Point mutations in a minibinder against a ketosteroid isomerase-like protein

The target is a ketosteroid isomerase-like protein from Actinomycetes.

Target sequence: MAERPEDVAPVFADRFNSGDPAAVAELYEEGAVFVPSPGTPLTGADAHAANARFMALGLPIKVAPRHVYTSGDLALLIVDWVIEGEAAEGPVRVEGTATDVARRGPDGRWRYVLDNPSGTAASGA

Starting binder sequence: SREEIIRAKIKRLKTIIREAKNIAKQVREDGMLDPEIKRGILQILAALIKVLAKRIEELEEILK

Predicted complex (target, then binder):
């Protein structure tokens, strides 16, 4: 588990790449929000389905935290990421800069409240 | 009790909203951020605050 806000993304990548959905799920608070485009938050089943689909493809991710803004038990994380691997129709490389939000729980561990891999990309992309 | 658990959740959500607003201020005041990135971050934080406020309203409805 992540003991500092900057650790959340590296721990996520490690668990994502191990292919263990339960281990990845531990990094999310109940009701975590997925925002595929600015102003369009998804929660619950829709958010979980999007994440599960990407994991099921078995595509590895690499992450590099760039900026962290912290206030009390809340942190905004700017994280560069790349996903690449072999898909059914050939090699794939996707990359971006995530804008995520994490929160420190009573156990001192940081978990995602918002998973926003598109970051600030324009909705028309 | 269940009621005390719900009130604790509401208090925690209110704290998160306050902290998110503080982060939004830090982002607005960060002169090193690209204006397009800044605008996008602020929209994301506003969306999060709205979701949390709605969740607080739902929890308050349970308490009646």
């Amino acid at each position: 588990m992540a003991e500092r806000p900057e650790d959340v993304a590296p721990v996520f990548a490690d668990r994502f790449n191990s292919g263990d959905p339960a281990a990845v799920a531990e990094l999310y608070e109940e009701g975590a929000v997925f925002v595929p485009s600015p102003g369009t938050p998804l929660t619950g089943a829709d958010a979980h389905a999007a994440n599960a689909r990407f994991m099921a493809l078995g595509l590895p991710i690499k992450v590099a935290p760039r900026h962290v803004y912290t206030s009390g038990d809340l942190a905004l994380l700017i994280v560069d990421w790349v996903i690449e691997g072999e898909a059914a129709e050939g090699p794939v490389r996707v990359e971006g800069t995530a804008t995520d939000v994490a929160r420190r729980g009573p156990d001192g561990r940081w978990r995602y409240v918002l998973d926003n891999p598109s970051g600030t990309a324009a909705s028309g992309a | 009790s269940r009621e005390e658990i719900i009130r604790a959740k509401i208090k925690r959500l209110k704290t998160i909203i306050r902290e998110a607003k503080n982060i939004a201020k830090q982002v607005r005041e960060d002169g090193m951020l690209d204006p397009e990135i800044k605008r996008g971050i602020l929209q994301i934080l506003a969306a999060l605050i709205k979701v949390l406020a709605k969740r607080i309203e739902e929890l308050e409805e349970i308490l009646k």

Every structure and binding outcome described here comes from computational prediction, and none has been measured.

1. With the starting binder as the reference, the first mutation is Glu19Ser in helix 1. Glu19 lies against the target's Ser71, Gly72 and Leu74 and hydrogen bonds to the backbone of its Asp73. The variant ranks worse and is dropped. It cannot be placed reliably on the target, so there are no new contacts to inspect. Losing the carboxylate, some reach, or both may be responsible.

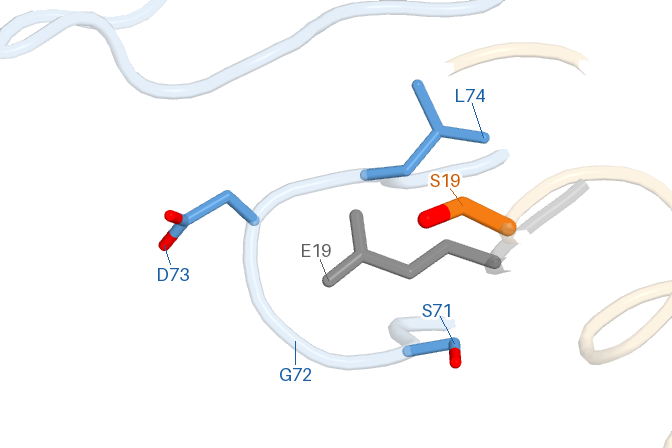
Glu19Ser, with the old side chain in gray, the new one in orange, and target residues Ser71, Gly72, Asp73 and Leu74 in blue. The close-ups each come from a single predicted structure, whose polar contacts are dashed; a bond that most other predictions lack is treated as absent in the text.

2. Glu19Gln swaps the acid for an amide of nearly the same shape, beside the same target stretch from Ser71 to Leu74. This is predicted to weaken binding, and the reference stands. The model gives no dependable binding arrangement. Since glutamine keeps the length, the carboxylate itself probably matters.

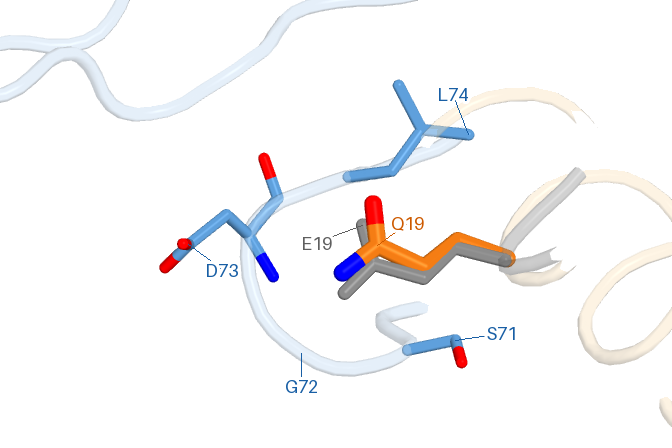
Glu19Gln beside target residues Ser71, Gly72, Asp73 and Leu74.

3. Ile16Met changes a helix 1 residue that rests on the target's Leu74 and Arg103. The variant scores above the reference and replaces it. Methionine keeps both contacts and also reaches target Val113. Elsewhere, binder Leu45 takes over from binder Ile23 against target Leu76, and binder Arg12 stops packing against target Arg103. A longer, unbranched side chain may simply follow this surface more easily.

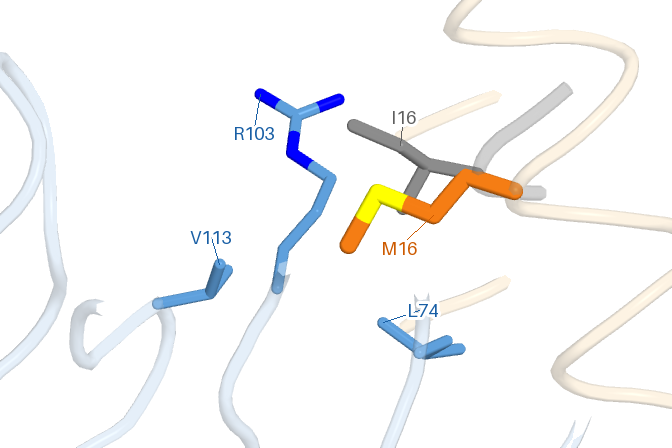
Ile16Met with target residues Leu74, Arg103 and Val113.

4. Ile23Met makes the same substitution two turns along the helix, where isoleucine sits among the target's Tyr69, Ser71, Leu74 and Ala75. The result is a far poorer predicted binder, so Ile23 stays. No trustworthy complex emerges. A plausible reading is that this site fits a compact, branched side chain closely and has little room for a longer one.

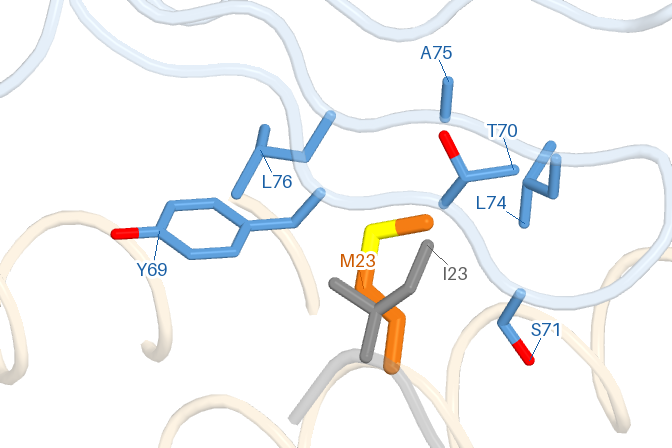
Ile23Met among target residues Tyr69, Thr70, Ser71, Leu74, Ala75 and Leu76.

5. Asn22Leu replaces a helix 1 amide that hydrogen bonds to target Ser71 with a hydrocarbon of similar size. It scores below the reference and is not kept. Leucine only grazes Ser71, while target Leu76 regains binder Ile23 but loses binder Ile41 and Leu45. The likely cost is giving up a hydrogen bond for almost no local packing.

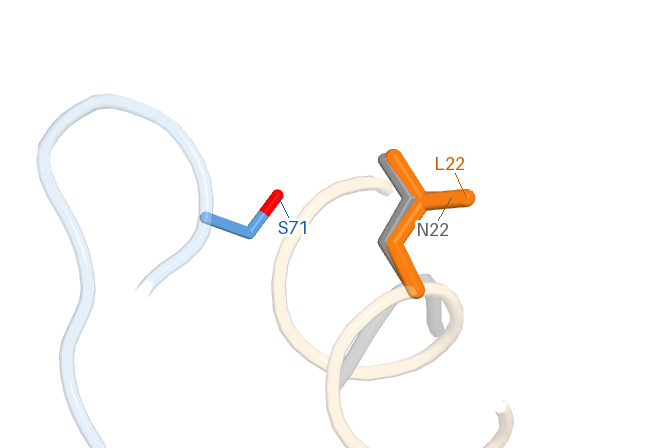
Asn22Leu next to target residue Ser71.

6. Glu19Arg reverses a charge. In the current reference, Glu19 touches the target from Ser71 to Leu74 and hydrogen bonds to the Asp73 backbone, close to that residue's own negative charge. The mutation is predicted to be harmful and is discarded. Arginine forms a salt bridge with target Asp73 and still contacts Ser71, Gly72 and Leu74, but the backbone hydrogen bond goes, and binder Met16 loses target Val113. Pairing opposite charges apparently does not make up for what the acid provides.

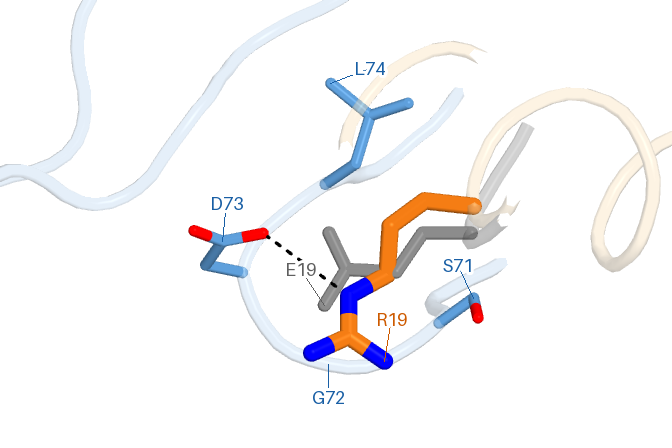
Glu19Arg with target residues Ser71, Gly72, Asp73 and Leu74.

7. Glu19Met puts a flexible, nonpolar side chain where glutamate meets target residues Ser71 to Leu74 and bonds to their backbone. This variant ranks far worse, leaving the reference unchanged. Its position on the target is too uncertain to read contacts from. Hydrophobic packing alone seems a poor substitute for an acid at this largely polar turn.

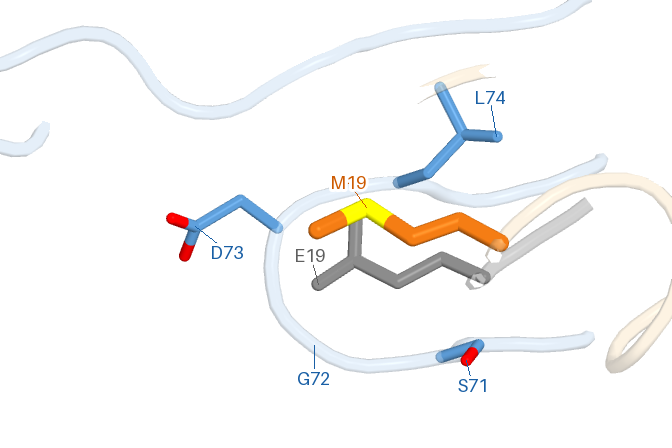
Glu19Met alongside target residues Ser71, Gly72, Asp73 and Leu74.

8. Ile44Thr is in helix 2, where isoleucine leans on target Thr99. It is predicted to strengthen binding, and the variant becomes the reference. Threonine hydrogen bonds to the target's Thr99 and Asn116 and packs against Thr99 and Leu114. Binder Ile37 gains target Ile78 and binder Leu48 gains target Leu114, though binder Met16 loses target Val113. Threonine probably suits this mixed patch because it offers a hydroxyl to the polar residues and a methyl group to the leucine.

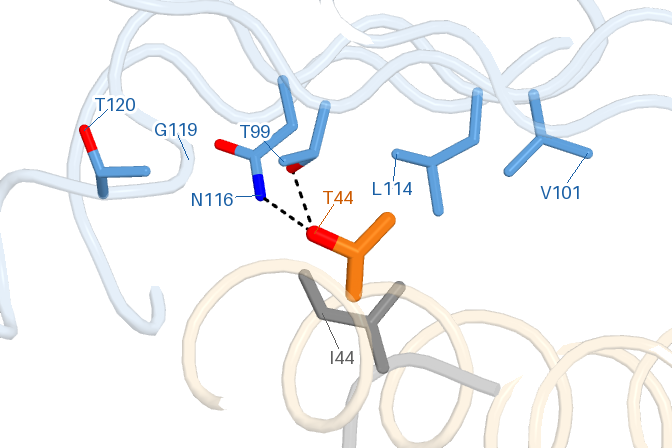
Ile44Thr with target residues including Thr99, Val101, Leu114 and Asn116.

9. Glu19Asp shortens the acid that contacts the target's Ser71, Gly72, Leu74 and Asp73 backbone. The ranking is about the same, and Glu19 is retained. Aspartate hydrogen bonds to target Ser71 and sits against Ser71 and Leu74. Set beside the serine, glutamine, arginine and methionine variants, this suggests that the carboxylate matters more than its exact reach or hydrogen bond partner.

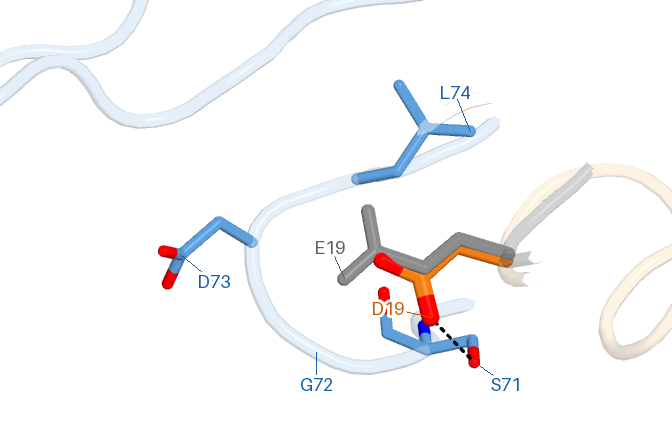
Glu19Asp near target residues Ser71, Gly72, Asp73 and Leu74.

10. Glu36Gly removes a helix 2 side chain that only brushes target Thr120. The mutation is predicted to be harmless, but brings no gain and is not carried forward. Glycine makes no consistent contact with the target. Presumably the glutamate contributes too little to be missed.

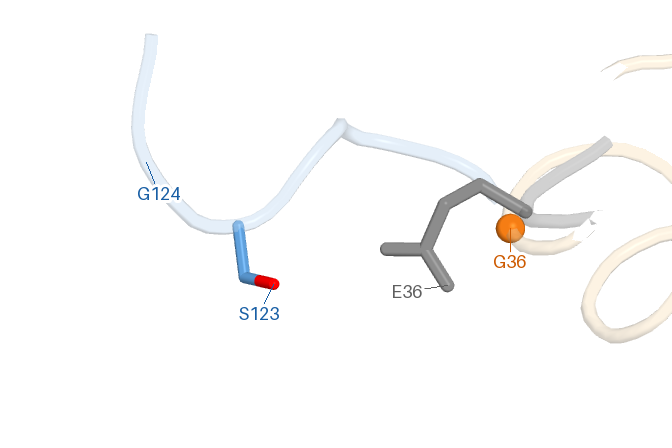
Glu36Gly with target residues Ser123 and Gly124.

11. Met16Tyr brings an aromatic ring to the spot where methionine lies on the target's Leu74 and Arg103. It scores far below the reference, so methionine remains. Tyrosine keeps Arg103 but loses Leu74, and binder Ile37 comes away from target Ile78. The rigid ring may be too bulky to settle against Leu74 as both isoleucine and methionine do.

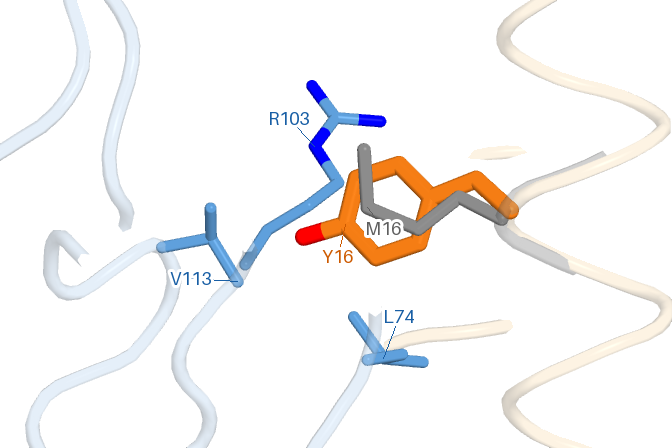
Met16Tyr beside target residues Leu74, Arg103 and Val113.

12. Gly40Ile adds a branched side chain in helix 2, where glycine has only marginal contact with the target's Thr99 and Gly119. Predicted binding is essentially unchanged, and Gly40 stays. Isoleucine packs against target Gly119 and Thr120, and binder Leu33 reaches target His67. However, binder Thr44 loses its hydrogen bonds and binder Leu48 loses target Leu114, so the gains and losses may cancel.

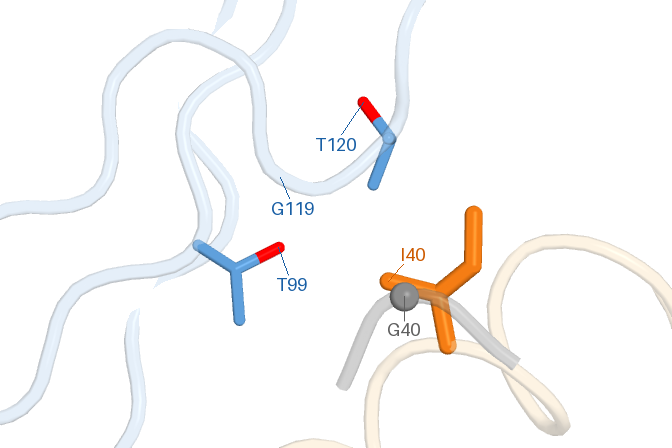
Gly40Ile with target residues Thr99, Gly119 and Thr120.

13. Ala47Leu enlarges a helix 2 residue that has no lasting contact with the target. The variant is a better predicted binder and takes over as the reference. Leucine reaches the target's Pro41 and Leu114 without costing any contact elsewhere. It most likely covers a nonpolar patch that alanine is too short to reach.

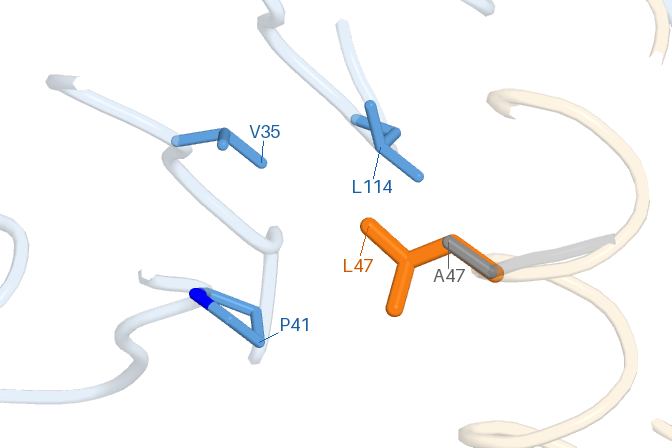
Ala47Leu with target residues Val35, Pro41 and Leu114.

14. Ile41Gly deletes a helix 2 side chain that rests against the target's Leu76 and Ile78. It ranks better and is carried forward in the new reference. Glycine only skims target Leu76 and Thr99. Binder Leu33 gains target His67 and binder Leu48 gains target Val113, while binder Leu45 loses target Leu76. The local contacts do not explain the result, and glycine usually destabilizes helices, but less bulk may let this helix seat more comfortably.

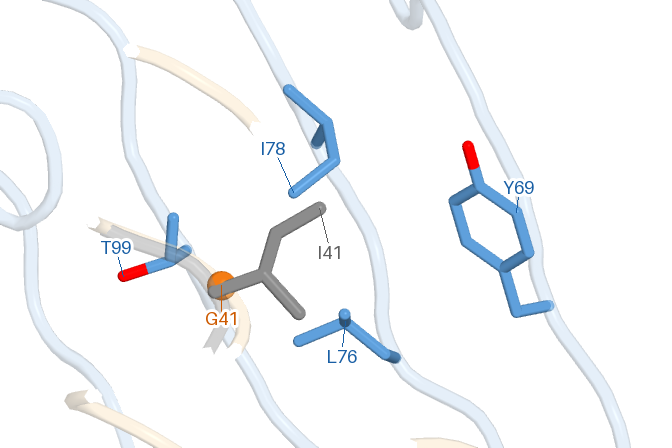
Ile41Gly with target residues Tyr69, Leu76, Ile78 and Thr99.

15. Leu48Asn puts a polar amide in place of a leucine that contacts the target's Val101, Val113 and Leu114. The variant scores about level with the reference, which keeps Leu48. Asparagine retains only Val101, while binder Leu45 returns to target Leu76. That recovery may offset the lost packing, although the contacts do not fully account for such tolerance.

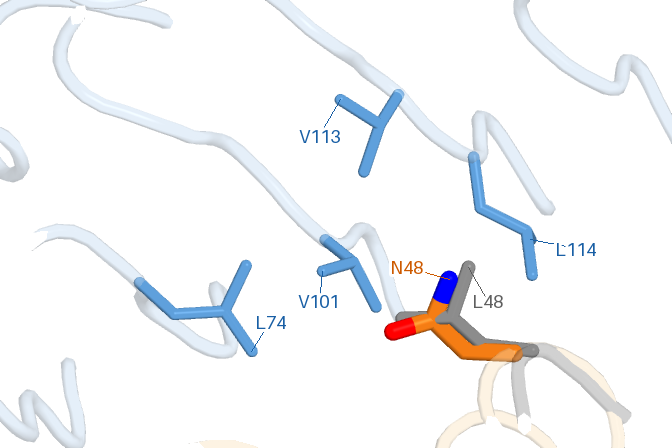
Leu48Asn among target residues Leu74, Val101, Val113 and Leu114.

16. Thr44Met replaces the threonine that hydrogen bonds to the target's Thr99 and Asn116 and touches its Leu114. It is predicted to weaken binding greatly and is rejected. Methionine lies against target Val35, Leu114 and Asn116, without the hydrogen bonds. Binder Leu33, Ile37 and Leu48 gain target Tyr69, Thr97 and Leu74 respectively, while binder Leu48 loses target Val113 and binder Val51 loses target Val33. With isoleucine also ranking below threonine, this site appears to prefer a small hydrogen-bonding residue to a larger hydrophobic one.

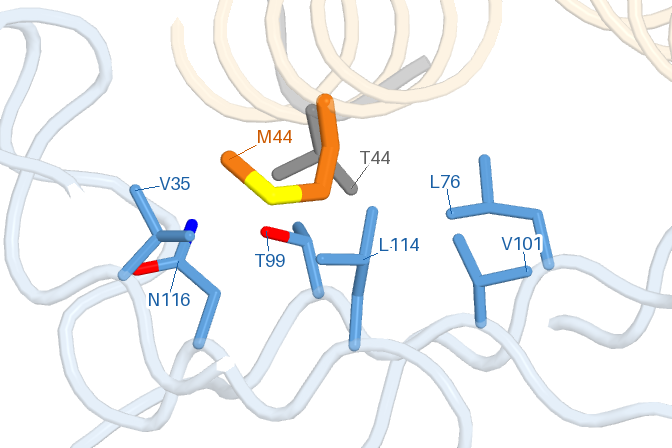
Thr44Met with target residues including Val35, Thr99, Leu114 and Asn116.

The best variant overall is Ile16Met + Ile41Gly + Ile44Thr + Ala47Leu. It ranks far better than the starting binder, and its interface is predicted with confidence.

Final binder sequence: SREEIIRAKIKRLKTMIREAKNIAKQVREDGMLDPEIKRGGLQTLALLIKVLAKRIEELEEILK

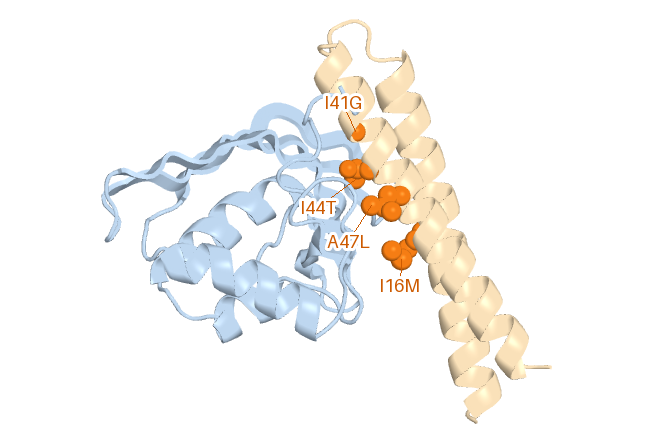
The whole final complex, with the target in pale blue, the binder in pale orange and the side chains that differ from the start as orange spheres.

On binder helix 1, the predictions favor a close fit to the target stretch from Tyr69 to Leu76. Position 16 does best with flexible methionine against target Leu74 and Arg103, whereas position 23 prefers branched isoleucine. Position 19 calls for an acid, either glutamate or aspartate, despite the nearby target Asp73, and position 22 favors asparagine bonded to target Ser71. Binder Gln26 and Asp30 add modelled hydrogen bonds to the target's Thr70 backbone and Tyr69, though no variant tests them.

On helix 2, the predictions favor glycine over isoleucine at position 41, threonine at 44 to pair with target Thr99 and Asn116, and leucine at 47 to cover target Pro41 and Leu114. Binder positions 36, 40 and 48 each tolerate the one substitution tried. The changes to avoid, by these predictions, are tyrosine at 16, a neutral or positive residue at 19, leucine at 22, and methionine at 23 or 44.